Q: The target is a KEOPS complex subunit from the Asgard group, possibly just one domain of it.

Target sequence: MMELKIHLEFANADTAKRILQSIGPDNEPLPIGLSIDSQQTETSLQFSIDCARGIDSLRHTFEDLMGAIDLSLRTTQRLDSQKA

Starting minibinder: SDEELERFRKFRRLLSRILDILEENGFDFEDVHLEVYYNPDGDPVRVRIDFPGNQIFKVSSEEGLEKFKKALKQ

In silico complex, binder last:
């Protein structure tokens, strides 16, 4: 079984909060043998992925998570530009 | 910021390479604990890999990746 713990530190708590909210709770069930937990601690996000399905499943889950964070970071940049 | 996004994307690439090495060496059936850290103000991105047999690798550079790769060949 593989465990992947991801610790992300951001510049401020609002950024971390927006990213976590943008990922959102999925209504889609995860396959058996795959679980994801997430939490925020001030400016940090922590994700924990437990995978008993093999490394391809872990990679797919990781890439989906990273893509969602990437999109959130890009969207946050756009909103900050609008404040100016 | 553009810096934040670029640093995040470096982190994604490093972790992807670690997963490639694990897959190439057939570690789908081994207990592997990966702990990865991304810090927008820090350089480098740190990756910690715990391995059966109580081996721990800190992978934050090409040198760290090579040590990890060599250890798997044993």
């Amino acid at each position: 079984m593989m465990e992947l713990k991801i610790h992300l530190e951001f510049a401020n708590a609002d950024t971390a909060k927006r990213i976590l909210q943008s990922i959102g709770p999925d209504n889609e069930p995860l396959p058996i043998g795959l679980s994801i937990d997430s939490q925020q601690t001030e400016t940090s996000l922590q994700f924990s992925i437990d995978c008993a399905r093999g490394i391809d499943s872990l990679r797919h889950t990781f890439e989906d998570l990273m893509g969602a964070i990437d999109l959130s970071l890009r969207t946050t940049q756009r909103l900050d530009s609008q404040k100016a | 910021s553009d810096e934040e996004l670029e640093r995040f994307r470096k982190f994604r690439r490093l972790l992807s390479r670690i997963l490639d090495i694990l897959e190439e060496n057939g570690f789908d059936f081994e207990d592997v604990h990966l702990e990865v850290y991304y810090n927008p103000d820090g350089d480098p991105v740190r990756v910690r890999i715990d391995f059966p047999g109580n081996q721990i690798f800190k992978v934050s550079s090409e040198e760290g990746l090579e040590k990890f790769k060599k250890a798997l060949k044993q």

A: All structures and effects on binding discussed here are computed predictions, not laboratory measurements.

Q: What happens when the binder takes Arg12→Met, Glu30→Leu and Asn39→His?

A: Predicted affinity is lower, so the starting sequence remains the working design. In the binder's first helix, Arg12 forms salt bridges with the target's Glu63 and Asp70 and rests against its Met66. Uncharged methionine keeps only the Met66 contact. Binder positions 30 and 39 hardly reach the target before or after, but binder Val36 loses touch with target Leu4 and Ile6. No single substitution can be blamed.

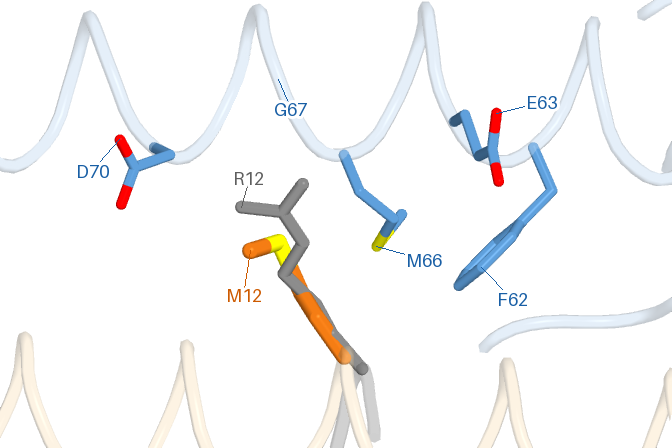
Arg12→Met near target Glu63, Met66 and Asp70, with the old side chain gray, the new one orange and target residues blue. Only one of the repeated predictions is pictured each time, with dashes for its possible hydrogen bonds; the discussion ignores those that don't recur across predictions.

Q: What about Glu4→Gln, Leu15→Tyr and Glu35→Arg?

A: This variant is far less likely to bind, by the model, which cannot place it reliably on the target. In the working design, Glu4 is peripheral, Leu15 sits against target Leu4 and Phe62, and Glu35 hydrogen-bonds to target His7. A tyrosine hydroxyl may suit that greasy patch poorly, but there are no new contacts to check the idea against.

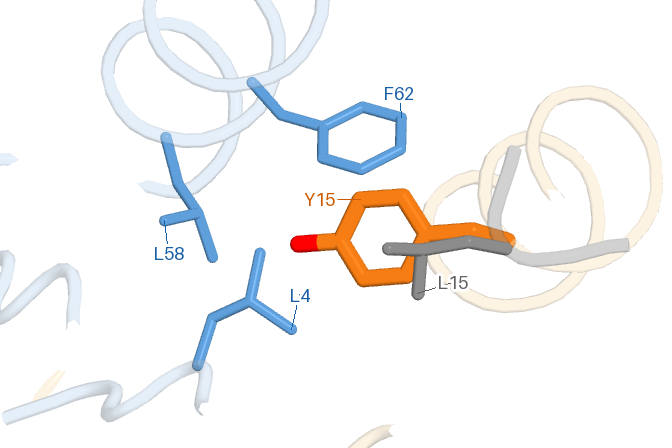
Leu15→Tyr with target Leu4, Leu58 and Phe62.

Q: And Leu5→Gln with Tyr37→Leu?

A: The pair lowers predicted affinity. Near the start of the binder's helix, Leu5 lies against target Leu73 and Arg74. Glutamine keeps Arg74 and adds a hydrogen bond to target Gln77, but gives up Leu73. On the binder's first strand, Leu37 touches target His7 as tyrosine does. Nonpolar contacts with target Met2, Leu4 and Ile6 also vanish, and the new hydrogen bond apparently cannot compensate.

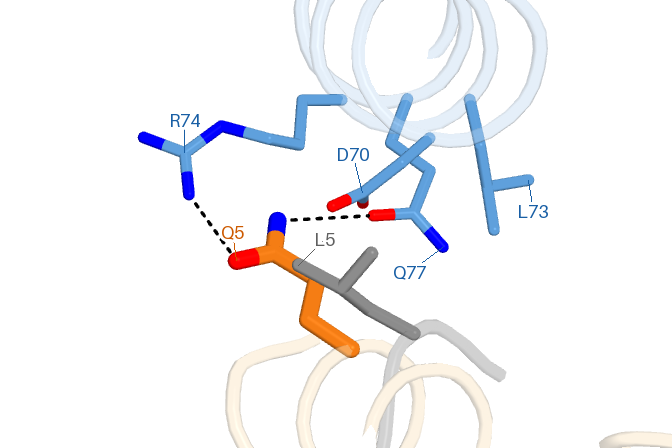
Leu5→Gln beside target Leu73, Arg74 and Gln77.

Q: How do Val32→Lys and Glu35→Arg fare?

A: The model makes binding less likely. Binder Val32 pairs its backbone with target Met1 and Glu3 and leans on Met2, whereas lysine only grazes them. Binder Arg35 trades glutamate's hydrogen bond with target His7 for contact with target Lys5, another positive residue. Both changes plausibly loosen the pairing between the binder's strand and the target's.

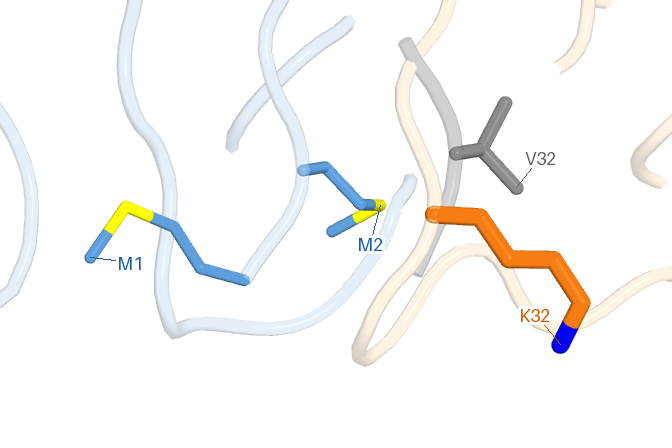
Val32→Lys next to target Met1 and Met2.

Q: What comes of Ser16→Asn, Val36→Ala and Asn39→Asp?

A: Predicted affinity is higher, and this becomes the working design. In the binder's helix, Ser16 scarcely reaches the target, while asparagine hydrogen-bonds to its Glu63 and makes a backbone hydrogen bond with its Arg59. Binder Ala36 gives up valine's contacts with target Leu4 and Ile6 but keeps the backbone bonds to Lys5 and His7. Binder Asp39 settles against target Glu9, and the binder's loop at Asp28 and Phe29 engages target Ile55 and Arg53. These gains may outweigh the losses, which include binder Arg12's bridge to target Asp70.

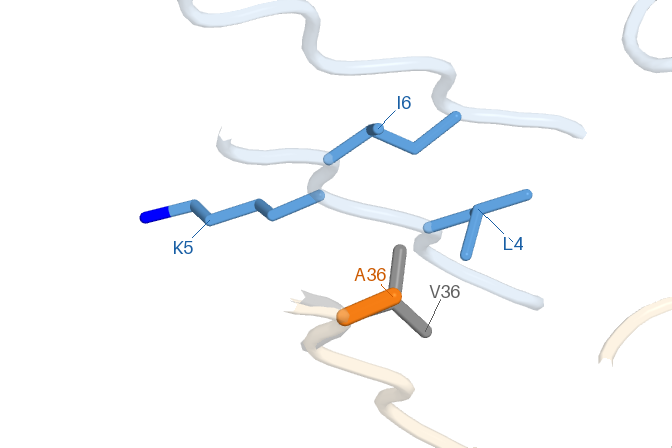
Val36→Ala opposite target Leu4, Lys5 and Ile6.

Q: From there, what do Phe8→Leu, Asp20→Gly and Asp31→Ser do?

A: They reduce predicted affinity. Binder Phe8 spans Met66, Ile69, Asp70 and Leu73 on the target's helix, and the smaller leucine reaches only Met66 and Ile69. Gly20 removes the binder's salt bridge to target Arg59, and glycine tends to destabilize helices. In the binder's loop, Ser31 lacks aspartate's hydrogen bond to the backbone of target Met1. Any of these could contribute.

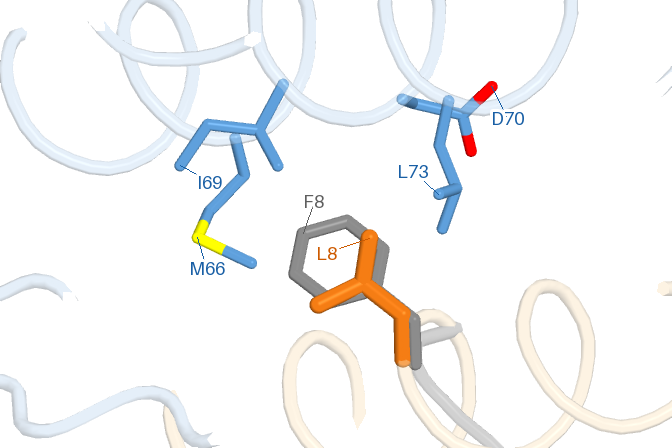
Phe8→Leu against target Met66, Ile69, Asp70 and Leu73.

Q: What is the result of Arg12→Leu, Glu30→Ile and Tyr37→Phe?

A: Predicted affinity is much lower. Binder Leu12 retains contact with target Phe62 and Met66 but cannot form arginine's salt bridge to Glu63. Position 30 stays marginal, and Phe37 still meets target His7. Elsewhere, binder Asp28 and Glu35 lose hydrogen bonds to target Ile55 and His7, and binder Phe11 leaves target Met66. These scattered changes do not clearly explain so large a drop.

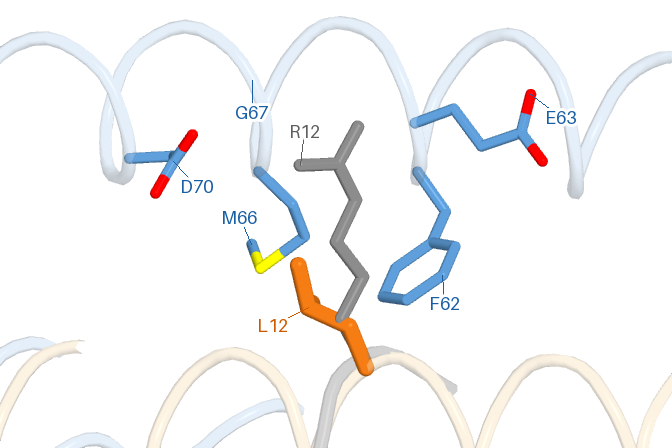
Arg12→Leu near target Phe62, Glu63 and Met66.

Q: And Arg12→Val, Glu23→Lys and Pro40→Ser?

A: By the model, this variant is more likely to bind, and it takes over as the working design. Binder Val12 touches target Phe62 and Met66 without a salt bridge, so arginine's charge appears dispensable. Further along the helix, Glu23 bridges to target Arg59 but sits near the like-charged Asp56. Lysine gives up that bridge and forms one with Asp56 instead.

Just past the binder's strand, Ser40 supplies the backbone NH that proline lacks. It hydrogen-bonds to the backbones of target Glu9 and Ala11 and touches Phe10. The relieved repulsion and extended pairing are both plausible causes, though neither is isolated.

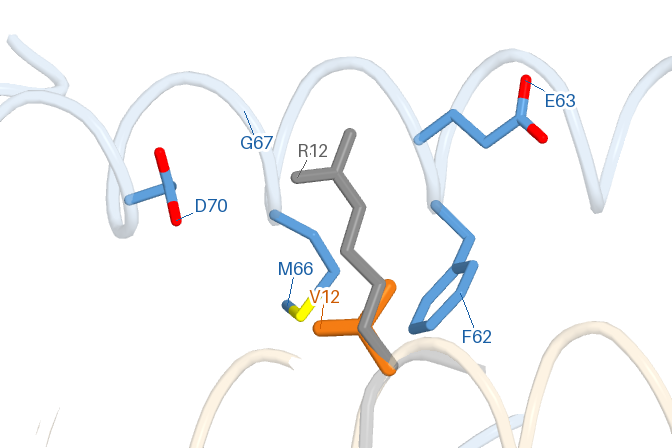
Arg12→Val near target Phe62, Glu63 and Met66.

Q: What follows from Phe29→His and Glu30→Ala in the binder's loop?

A: Predicted affinity is about the same, so the working design stands. Phe29 lies against target Arg53 and Gly54, and histidine keeps only Gly54. Ala30, like glutamate, just brushes target Met1 and Met2. This edge seems to tolerate a smaller, more polar ring.

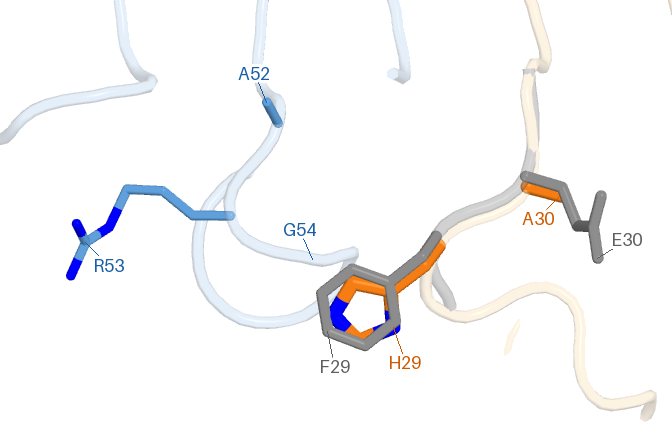
Phe29→His and Glu30→Ala with target Ala52, Arg53 and Gly54.

Q: How about Phe11→Tyr, Phe27→Pro and Val32→Ala?

A: Binding becomes far less likely in the model. Binder Phe11 touches target Ile6 and Leu8, while tyrosine keeps only Leu8. Ala32 preserves the backbone bond to target Glu3 but loses Met2. Pro27 drops phenylalanine's faint target contact and may reshape the binder's loop: its Asp28 releases target Ile55, while its Glu30 gains backbone bonds to target Met1 and Met2.

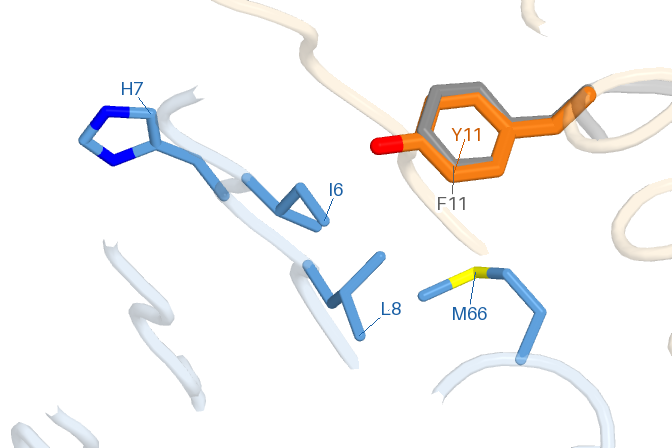
Phe11→Tyr among target Ile6, Leu8 and Met66.

Q: What about Arg9→Ala, Asp28→Ala and His33→Lys?

A: Predicted affinity is essentially unchanged, and they are not carried forward. Binder Ala9 loses the salt bridge to target Asp70 but also escapes repulsion from target Arg74, effects that may cancel. Ala28 keeps the backbone bond to target Ile55, which needs no particular side chain. Lys33 gives up histidine's hydrogen bond to target Glu3, apparently at little cost.

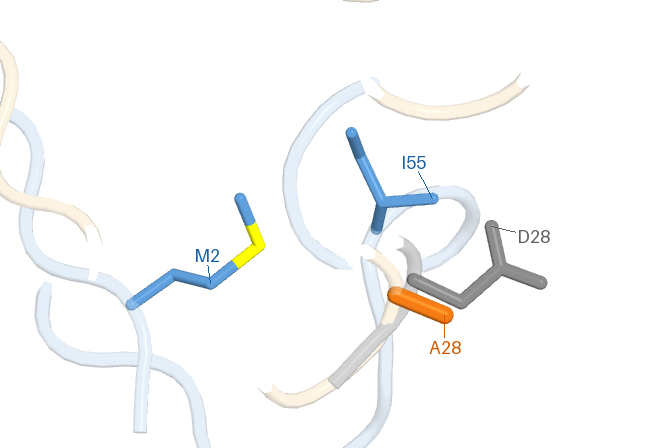
Asp28→Ala beside target Met2 and Ile55.

Q: And Leu15→Phe, Asp28→Phe and Ser40→Thr?

A: The model finds this variant about as likely to bind, so the working design stays. Binder Leu15 now touches only target Phe62, and phenylalanine reaches Leu4 as well. Phe28 keeps the backbone bond to target Ile55 but loses the side-chain contact. Thr40 keeps backbone pairing with target Glu9 and rests on Phe10 and Ala11, without serine's additional hydrogen bonds. Gains and losses may offset each other.

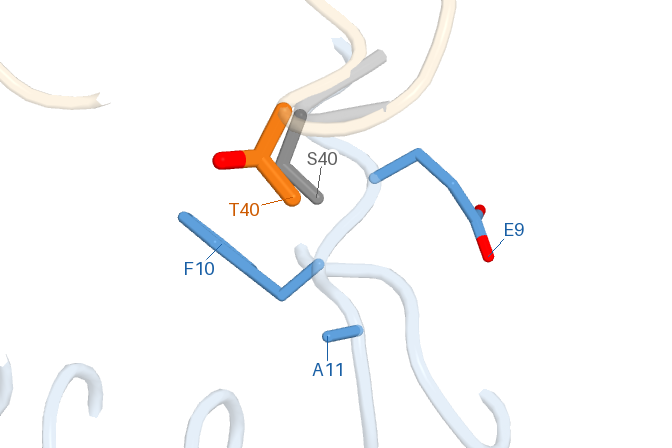
Ser40→Thr alongside target Glu9, Phe10 and Ala11.

Q: What does Leu15→Phe do when paired with Glu4→Pro?

A: Predicted affinity rises, giving a new working design. Binder Phe15 again spans target Leu4 and Phe62, and binder Tyr38 gains target Phe10, although binder Glu35 loses target His7. Position 4 makes no lasting target contact either way, but proline often suits a helix's first turn. Better filling of the nonpolar patch is an attractive explanation, though phenylalanine brings no net gain with its previous partners, and proline may contribute.

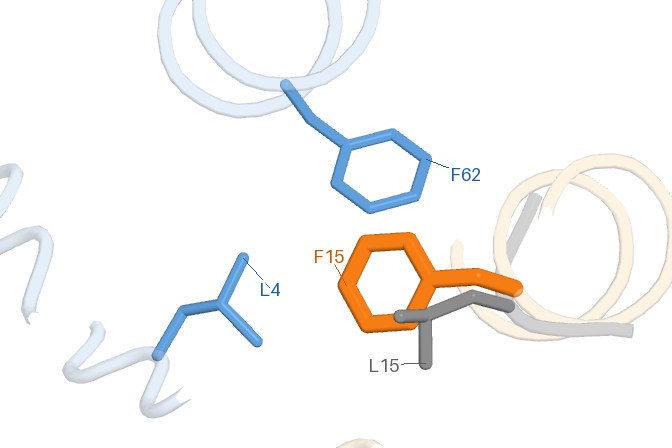
Leu15→Phe with target Leu4 and Phe62.

Q: What happens with Leu34→Val and Tyr37→Phe?

A: The model predicts lower affinity. Binder Val34 keeps leucine's backbone bonds to target Glu3 and Lys5 and its contact with Leu4, and Phe37 still lies against target His7. The contacts therefore do not explain the decline. The shorter valine or the missing hydroxyl could affect the binder's own fold.

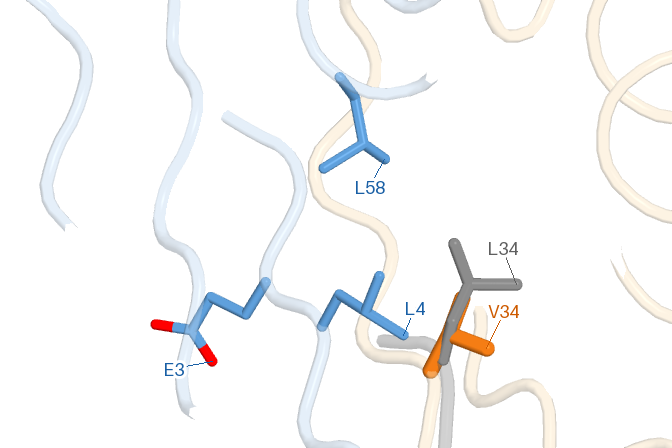
Leu34→Val near target Glu3, Leu4 and Leu58.

Q: How do Arg9→Asn and Ala36→Gln fare?

A: Predicted affinity falls sharply. Binder Asn9 loses the bridge to target Asp70, but the variant with alanine there tolerates that loss. Suspicion falls more on binder Gln36, which keeps its backbone bonds while pushing a polar amide against target Leu4, Ile6 and Phe62. Burying an amide without hydrogen-bond partners is usually costly, so added contact need not help.

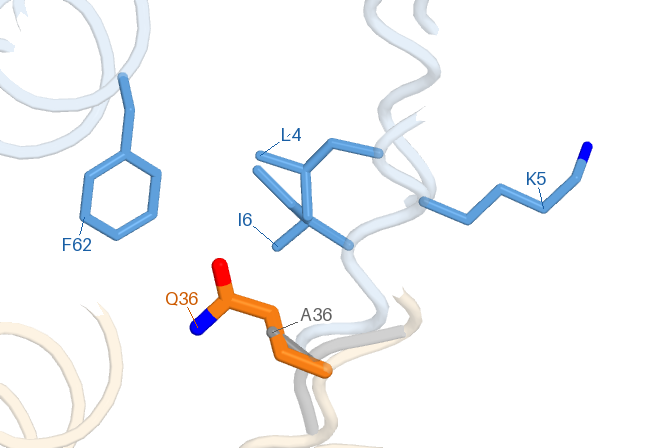
Ala36→Gln among target Leu4, Ile6 and Phe62.

Q: What about Leu22→Lys, Phe29→Lys and Glu30→Asn?

A: This variant is much less likely to bind, by the model. Binder Leu22 covers target Ile55, which lysine scarcely touches. Lys29 loses phenylalanine's contacts with target Arg53 and Gly54 and its backbone bond to Met1, while Asn30 stays peripheral. Binder Asp28 also releases target Ile55. Positive charges probably fit badly beside that nonpolar side chain and the target's Arg53.

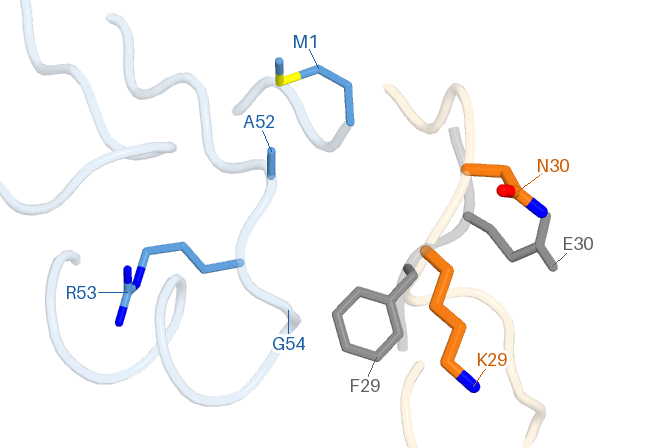
Phe29→Lys and Glu30→Asn with target Met1, Arg53 and Gly54.

Q: And Phe8→Tyr, Phe11→Leu and Leu34→Arg?

A: Predicted affinity is far lower, and no trustworthy arrangement of the complex emerges. In the working design, Phe8 covers the target's helix from Met66 to Leu73, Phe11 touches target Leu8, and Leu34 touches target Leu4. Adding a hydroxyl, removing a ring and introducing a charge could each disturb these largely nonpolar contacts.

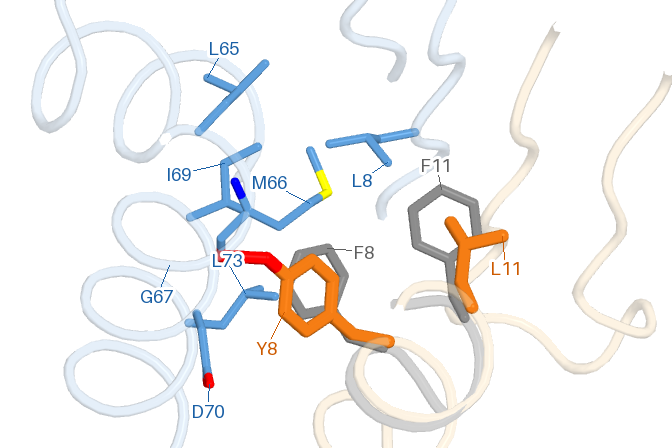
Phe8→Tyr and Phe11→Leu near target Leu8, Met66, Ile69 and Leu73.

Q: Which design comes out best overall?

A: The working design that carries Glu4→Pro, Arg12→Val, Leu15→Phe, Ser16→Asn, Glu23→Lys, Val36→Ala, Asn39→Asp and Pro40→Ser. Its predicted affinity is far higher than the starting design's, and the model is confident in its interface.

Final sequence: SDEPLERFRKFVRLFNRILDILKENGFDFEDVHLEAYYDSDGDPVRVRIDFPGNQIFKVSSEEGLEKFKKALKQ

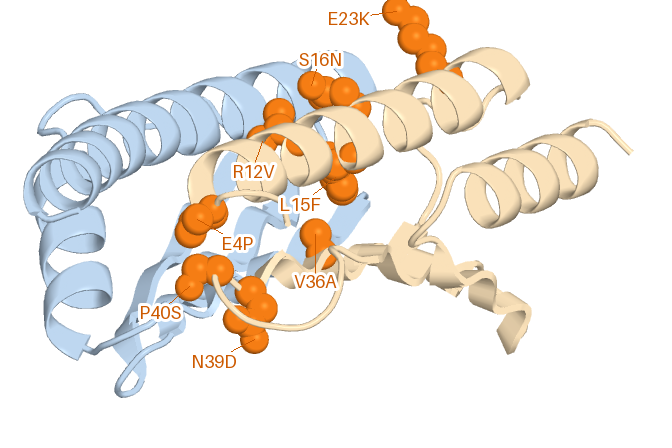
The whole final complex, with the target pale blue, the binder pale orange and side chains that differ from the start as orange spheres.

Q: What does this target want from a binder?

A: The predictions favor a strand paired with the target's backbone from Met1 to Glu9, beside a helix covering its nonpolar surface. Substitutions come in groups, so individual preferences are inferences.

On the binder's helix, the favored pattern is Leu5 and Phe8 against the target's Met66 to Leu73 stretch, Phe11 on target Leu8, a compact Val12 on Met66, Phe15 across Leu4 and Phe62, and Leu19 and Leu22 over Ile55. Polar residues border them: binder Asn16 meets target Glu63, Asp20 meets Arg59, and Lys23 meets Asp56.

Along the binder's strand, the predictions favor nonpolar Val32 and Leu34, a small Ala36, Tyr37 beside target His7, Tyr38 against target Leu8 and Phe10, and Ser40 to extend the hydrogen bonding. Binder positions 9, 28 and 33 appear more forgiving.

They disfavor polar or charged groups at the binder's nonpolar positions, especially 22, 32, 34 and 36, tyrosine at 8, 11 or 15, and changes that pull the binder's loop away from target Ile55.